Student: A tryptophan sits on a strand at the edge of this site, beside helices rich in acidic residues. The target is a type II toxin-antitoxin system RelE/ParE family toxin from Sphingomonas naphthae, and the binder is a nanobody, numbered sequentially along its chain.

Target: MRIVWTGPAEADLGVTDDYWAQYSEESADAMLLRIHSAAAFLTGMPHAGQRLEDTAARKWTVRGTNYVLLYRVIGERLDILRVHHAAEDWRTFPE

Starting nanobody: DVQLQASGGGSVQAGGSLRLSCVASQNNLDQNRRGWYRQVPGSQRERVALIYSRFTFYAGSVEGRFTISRDNAKNSIYLQMNNLKPEDSAVYYCRAPGGIDYWGQGTQVTVSS

Here is the predicted structure of the unmutated complex.
Amino acid sequence: MRIVWTGPAEADLGVTDDYWAQYSEESADAMLLRIHSAAAFLTGMPHAGQRLEDTAARKWTVRGTNYVLLYRVIGERLDILRVHHAAEDWRTFPE
Amino acid sequence: DVQLQASGGGSVQAGGSLRLSCVASQNNLDQNRRGWYRQVPGSQRERVALIYSRFTFYAGSVEGRFTISRDNAKNSIYLQMNNLKPEDSAVYYCRAPGGIDYWGQGTQVTVSS
Repeated sequence: MRIVWTGPAEADLGVTDDYWAQYSEESADAMLLRIHSAAAFLTGMPHAGQRLEDTAARKWTVRGTNYVLLYRVIGERLDILRVHHAAEDWRTFPE
Repeated sequence: DVQLQASGGGSVQAGGSLRLSCVASQNNLDQNRRGWYRQVPGSQRERVALIYSRFTFYAGSVEGRFTISRDNAKNSIYLQMNNLKPEDSAVYYCRAPGGIDYWGQGTQVTVSS
């Protein structure tokens, strides 16, 4: 299964990198590695994420972080749509 | 441990170009966050450019003028610096995660007006 990072997801990675690098380069290293490792994990378990209502998209919390991957599966392609820093998004939904 | 060797610095007139190279002694570049940083004496190191997988990020002061790239077969990253300005003068360092001495000794870039 091939991972495709969309333009918005790539921009989210840049924002994430900028944020953590202001504390230390090691923090940015660790966070980007965790995010990429979570995407790689999903290629082996593409339906593990919680499906979002009214979409084909799913969300997956990156373990040990407040980051959530928004993704979808299209055949043999796993598209990462967003990398979102929002610990409450999926837990408060549906209200 | 990762050892890093940066090279390609030198003196150039404003408007000129230089290409920096950094060879890592180990580690596969396809999984690592690597980059170029610069430092003027008495200042903190400034992040210039990063490459991670297929993504690149640039400091605003160099965007559009500098390009980072990599060659996994040579375990190397590069920095193409175009339209150089006197304020680009600094010691340039490359960095890779997981090395104790990942900053190396750097390479001097001097841009004269």

How should I read the outcomes?

Tutor: Structures and binding outcomes alike are computational estimates, and none has been measured. Each mutant is compared with the template, meaning the best design so far.

Student: What does R95G do in CDR3?

Tutor: It ranks worse. The binder's Arg95 lies against the target's Glu25 and forms salt bridges with Glu26 and Asp29. Glycine offers neither reach nor charge, which probably explains why no reliable pose emerges.

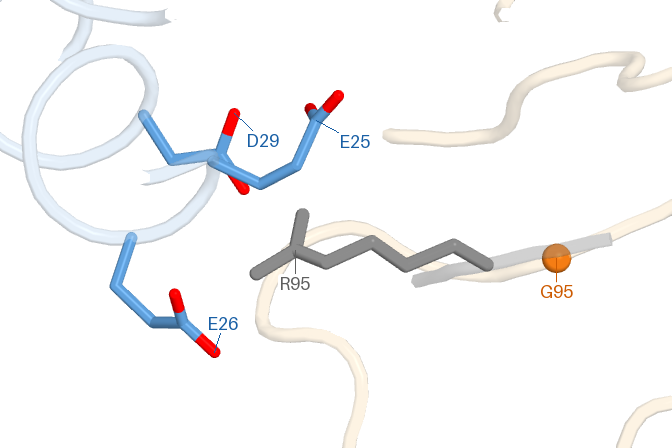
R95G near target Glu25, Glu26 and Asp29, with the old side chain gray, the new one orange and target residues blue. The close-ups each come from a single predicted structure, whose polar contacts are dashed; the text goes by what most predictions agree on, which may be fewer bonds.

Student: And R33G/L50M, in CDR1 and CDR2?

Tutor: The pair is computed to be unfavorable, and its placement is uncertain. The binder's Arg33 bridges to the target's Asp17, Glu25 and Asp29 and hydrogen-bonds to the Glu25 backbone, while Leu50 only grazes Asp17. Losing the arginine is the likelier cause, but the swaps are not separated.

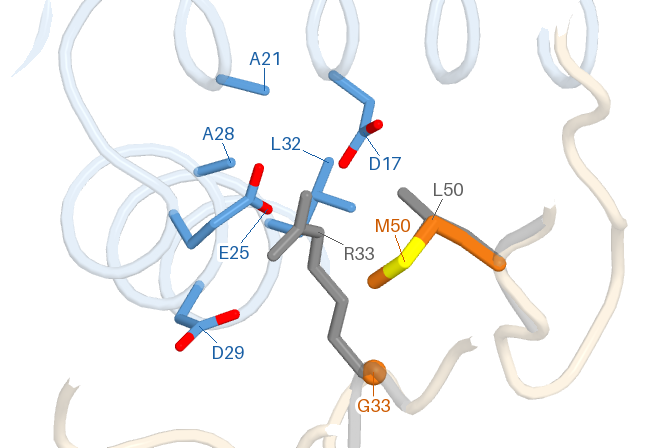
R33G/L50M on the template's pose, near target Asp17, Glu25 and Asp29.

Student: What about F55K in CDR2?

Tutor: This mutant ranks worse and has no dependable pose. The binder's Phe55 rests on the target's tryptophan, Trp5, along with Glu10, Leu13 and His36. Lysine could in principle pair with Glu10, but its charge may sit poorly against the nonpolar Trp5 and Leu13.

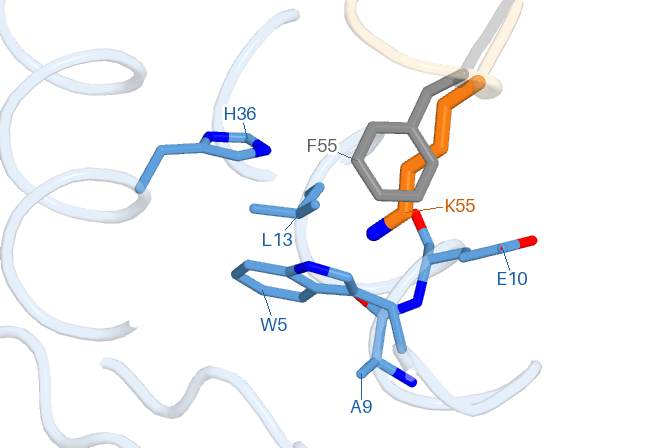
F55K on the template's pose, near target Trp5, Glu10, Leu13 and His36.

Student: Next door, how does R54D fare?

Tutor: It is computed to be unfavorable. The binder's Arg54 makes a salt bridge with the target's Glu10 and a hydrogen bond to the Trp5 backbone. Aspartate is shorter and might repel Glu10, though the model cannot place this mutant with confidence.

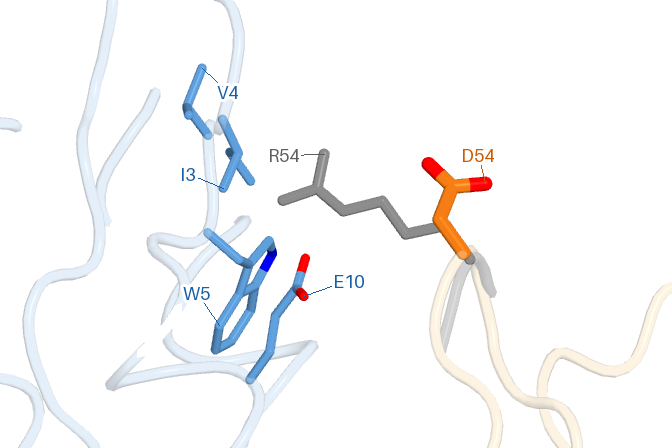
R54D on the template's pose, near target Trp5 and Glu10.

Student: Staying in CDR2, what comes of Y52D?

Tutor: It ranks worse, with no settled pose. The binder's Tyr52 lies on the target's Leu32 and His36 and hydrogen-bonds to the backbone at Leu32 and Leu33. A small, charged aspartate is presumably a poor substitute for a ring on that surface.

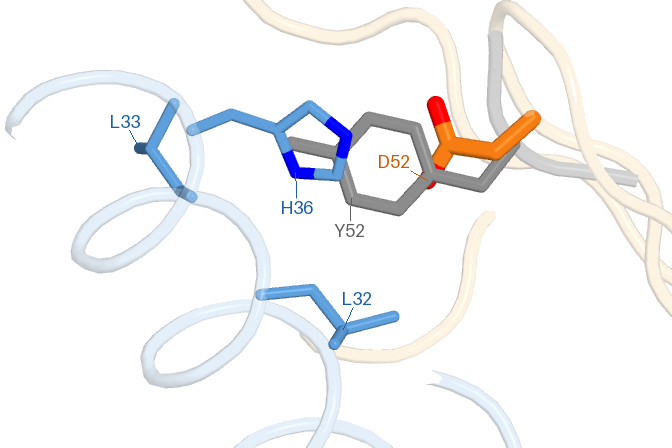
Y52D on the template's pose, near target Leu32, Leu33 and His36.

Student: What happens with R33Y?

Tutor: The swap is computed to be unfavorable, and the pose is doubtful. Tyrosine is large and can donate a hydrogen bond, but it cannot replace the arginine's salt bridges to the target's Asp17, Glu25 and Asp29. That suggests bulk alone is not enough here.

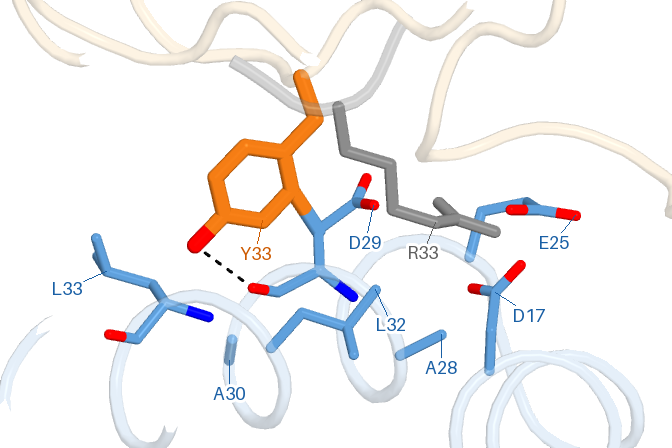
R33Y near target Asp17, Glu25 and Asp29.

Student: And P97R in CDR3?

Tutor: It ranks worse, without a trustworthy pose. The binder's Pro97 sits against the target's Asp29, where an arginine might seem welcome. The contacts don't explain the result, though proline may help hold the loop's shape.

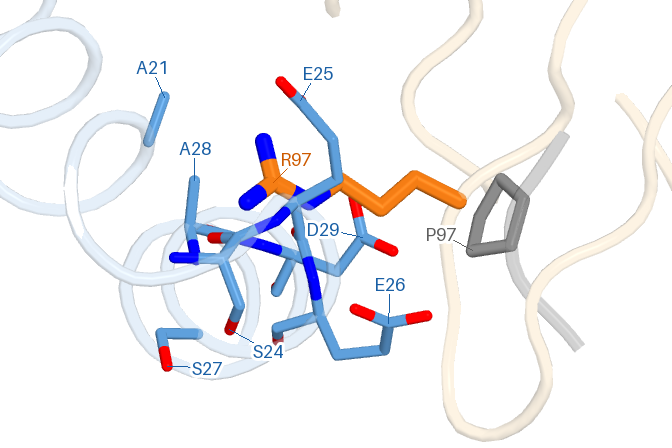
P97R on the template's pose, near target Glu25, Glu26 and Asp29.

Student: What does Y52F do?

Tutor: It ranks far better and becomes the template. Phe52 keeps the ring against the target's Leu32 and His36 while giving up the backbone hydrogen bonds. The binder's Ser53 gains a hydrogen bond to His36, and Phe55 loses touch with that histidine. The binder's Asp101 also comes close to the like-charged Glu26 of the target. Perhaps the ring settles better without a hydroxyl to accommodate, but the contacts hardly account for so large a gain.

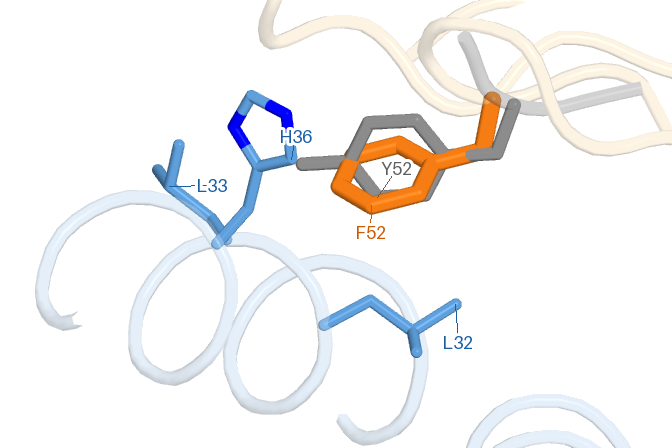
Y52F near target Leu32, Leu33 and His36.

Student: From there, how about F52I?

Tutor: That is computed to be strongly unfavorable, with no convincing pose. Isoleucine is hydrophobic too, but it is branched and lacks a flat face to lay on the target's Leu32 and His36. Taken with the aspartate result, this points to a preference for an aromatic ring.

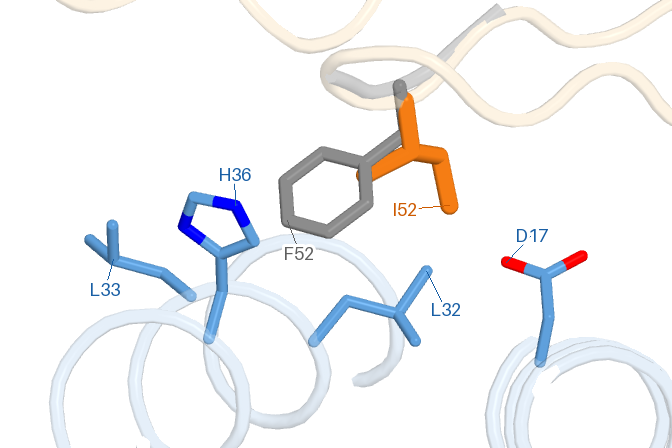
F52I on the template's pose, near target Leu32, Leu33 and His36.

Student: How does P97R fare on the Phe52 template?

Tutor: It ranks far worse. Proline's contact with the target's Asp29 is again traded away, and no clear binding arrangement replaces it.

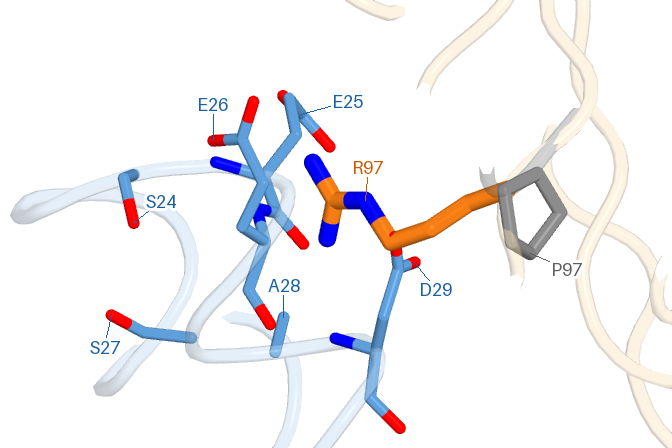
P97R on the Phe52 template's pose, near target Glu26 and Asp29.

Student: And the combination F55V/P97R?

Tutor: It also ranks far worse and cannot be placed reliably. Valine shrinks the binder's side chain facing the target's Trp5, Glu10 and Leu13. Since P97R alone already causes a large drop, this says little about valine.

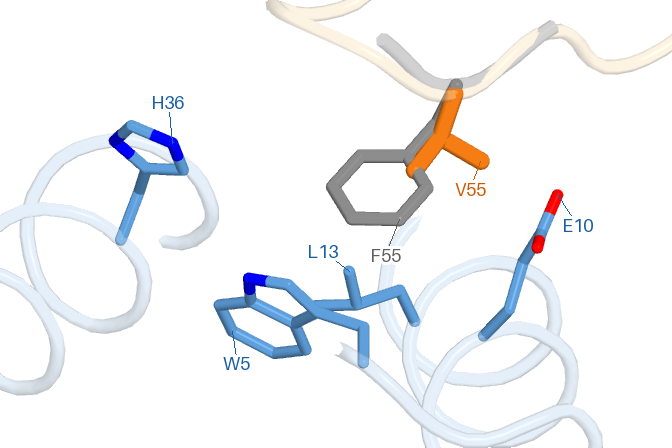
The F55V swap on the template's pose, near target Trp5, Glu10 and Leu13.

Student: What about N32V/P97R?

Tutor: The mutant is computed to be strongly unfavorable, its pose unresolved. The binder's Asn32, in CDR1, has no consistent contact with the target. Whatever valine does there, it doesn't make up for replacing the proline.

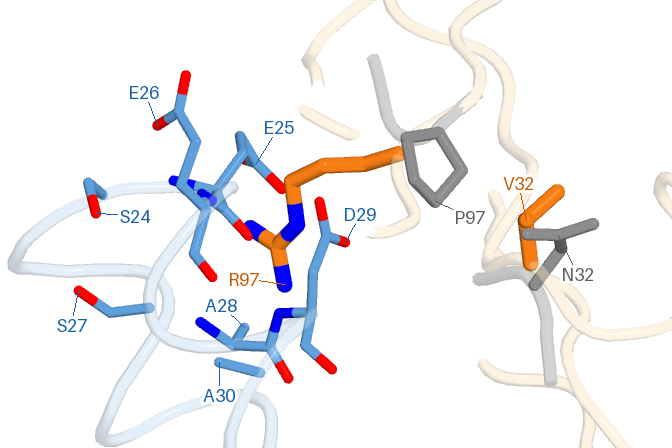
N32V/P97R on the template's pose, near target Glu26 and Asp29.

Student: What comes of S53D/F55V, both in CDR2?

Tutor: This pair ranks better and is carried forward as the template. The binder's Ser53 hydrogen-bonds to the target's His36, whereas Asp53 bonds to Trp5 and still leans on His36. Val55 keeps contact with Trp5 and Glu10 but falls short of Leu13. The close approach of the binder's Asp101 to the target's Glu26 also disappears. The new hydrogen bond and reduced repulsion may both help, but neither swap can take the credit alone.

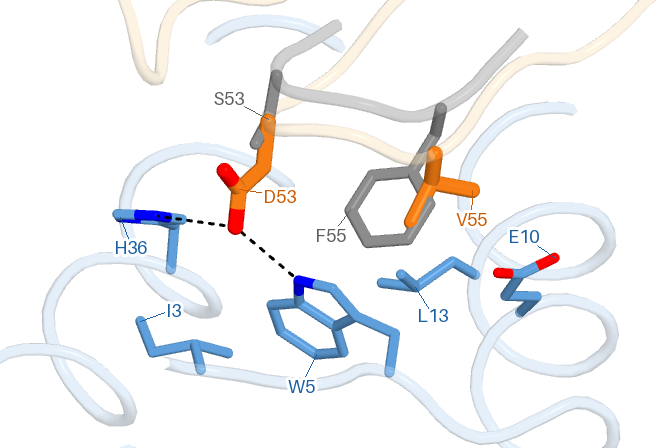
S53D/F55V near target Trp5, Glu10, Leu13 and His36.

Student: And P97R with those swaps in place?

Tutor: It ranks far worse, and the model finds no firm pose. The altered CDR2 apparently does not make the proline beside the target's Asp29 any easier to replace.

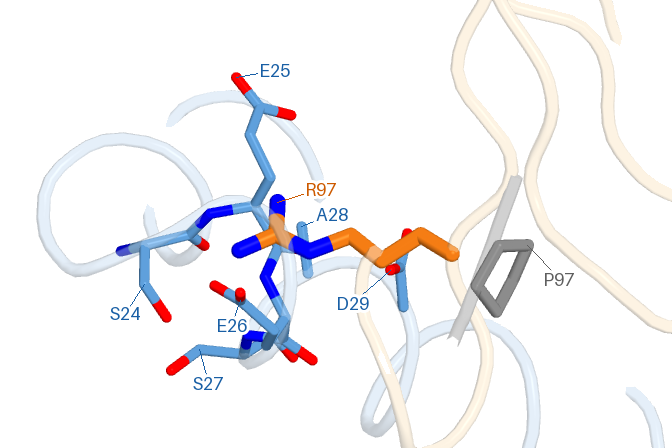
P97R on the Asp53/Val55 template's pose, near target Glu26 and Asp29.

Student: What does R33M/P97R do?

Tutor: It is computed to be unfavorable. There is a pose, but it shifts. Met33 lies on the target's Asp29, Leu32 and Leu33 without the arginine's salt bridges, while Arg97 bridges to Glu26 and touches Leu33. In the binder's framework, Tyr37 moves its hydrogen bond from the target's Glu25 to Asp29, and Arg47 trades a salt bridge with Asp18 for one with Asp29. So Arg97 can find an acidic partner, but the rearranged contacts seem not to repay what is lost.

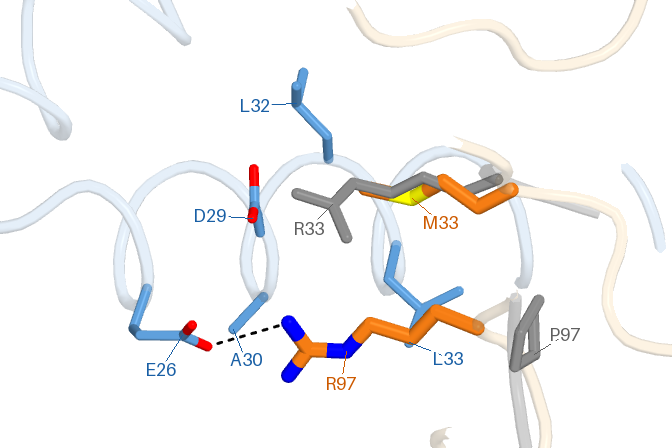
R33M/P97R with the old binder laid onto the new pose, near target Glu26, Asp29, Leu32 and Leu33.

Student: And L50P?

Tutor: It ranks far worse, with no credible pose. The binder's Leu50 only brushes the target's Asp17, so lost contact explains little. Proline restricts the backbone and lacks an amide hydrogen, so it may distort the strand leading into the CDR2 loop.

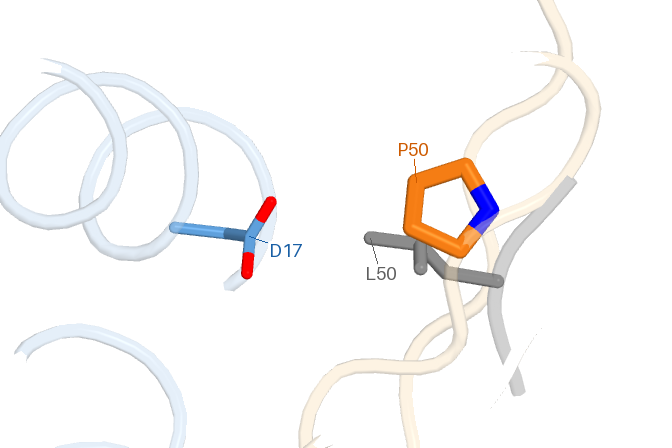
L50P on the template's pose, near target Asp17.

Student: Which design is best overall?

Tutor: The one carrying Y52F/S53D/F55V. It ranks far better than the start, though confidence in its predicted interface is only moderate.

Its sequence: DVQLQASGGGSVQAGGSLRLSCVASQNNLDQNRRGWYRQVPGSQRERVALIFDRVTFYAGSVEGRFTISRDNAKNSIYLQMNNLKPEDSAVYYCRAPGGIDYWGQGTQVTVSS

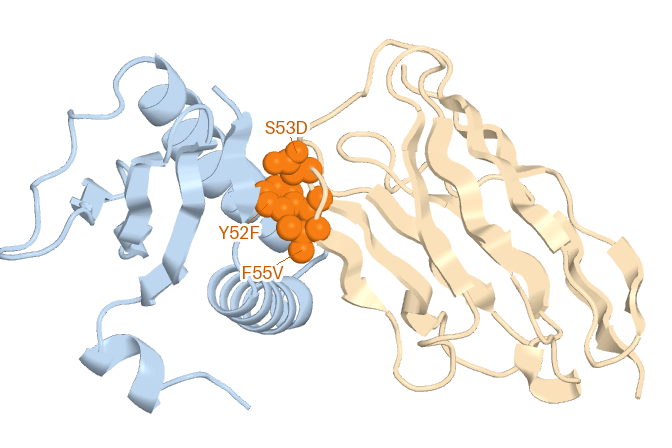
The final complex, with the target pale blue, the binder pale orange and side chains that differ from the start as orange spheres.

Student: So what does this target want from a binder?

Tutor: The predictions favor positive charge facing its acidic helices. The binder's Arg33 pairs with the target's Asp17, Glu25 and Asp29, and Arg95 with Asp29. From the framework, Arg47 bridges to Asp17 and Asp18, and Tyr37 hydrogen-bonds to Glu25, though neither is tested by a swap.

Beside that charged region, they favor nonpolar packing from CDR2. Phe52, the clearest single gain, lays a ring without a hydroxyl on the target's Leu13, Leu32 and His36, and Phe57 covers Leu13 and Gly14. At the target's Trp5, the favored pair is a hydrogen-bonding Asp53 and a compact Val55.

In the binder, the predictions argue against removing Arg33 or Arg95, and against aspartate or isoleucine at 52, lysine at 55 and proline at 50. Arginine is also preferred to aspartate at 54, although in the best design Arg54 sits near the target's like-charged Arg2 and no longer bridges to Glu10. And they favor keeping Pro97, since every mutant with arginine there ranks worse, however acidic the nearby surface.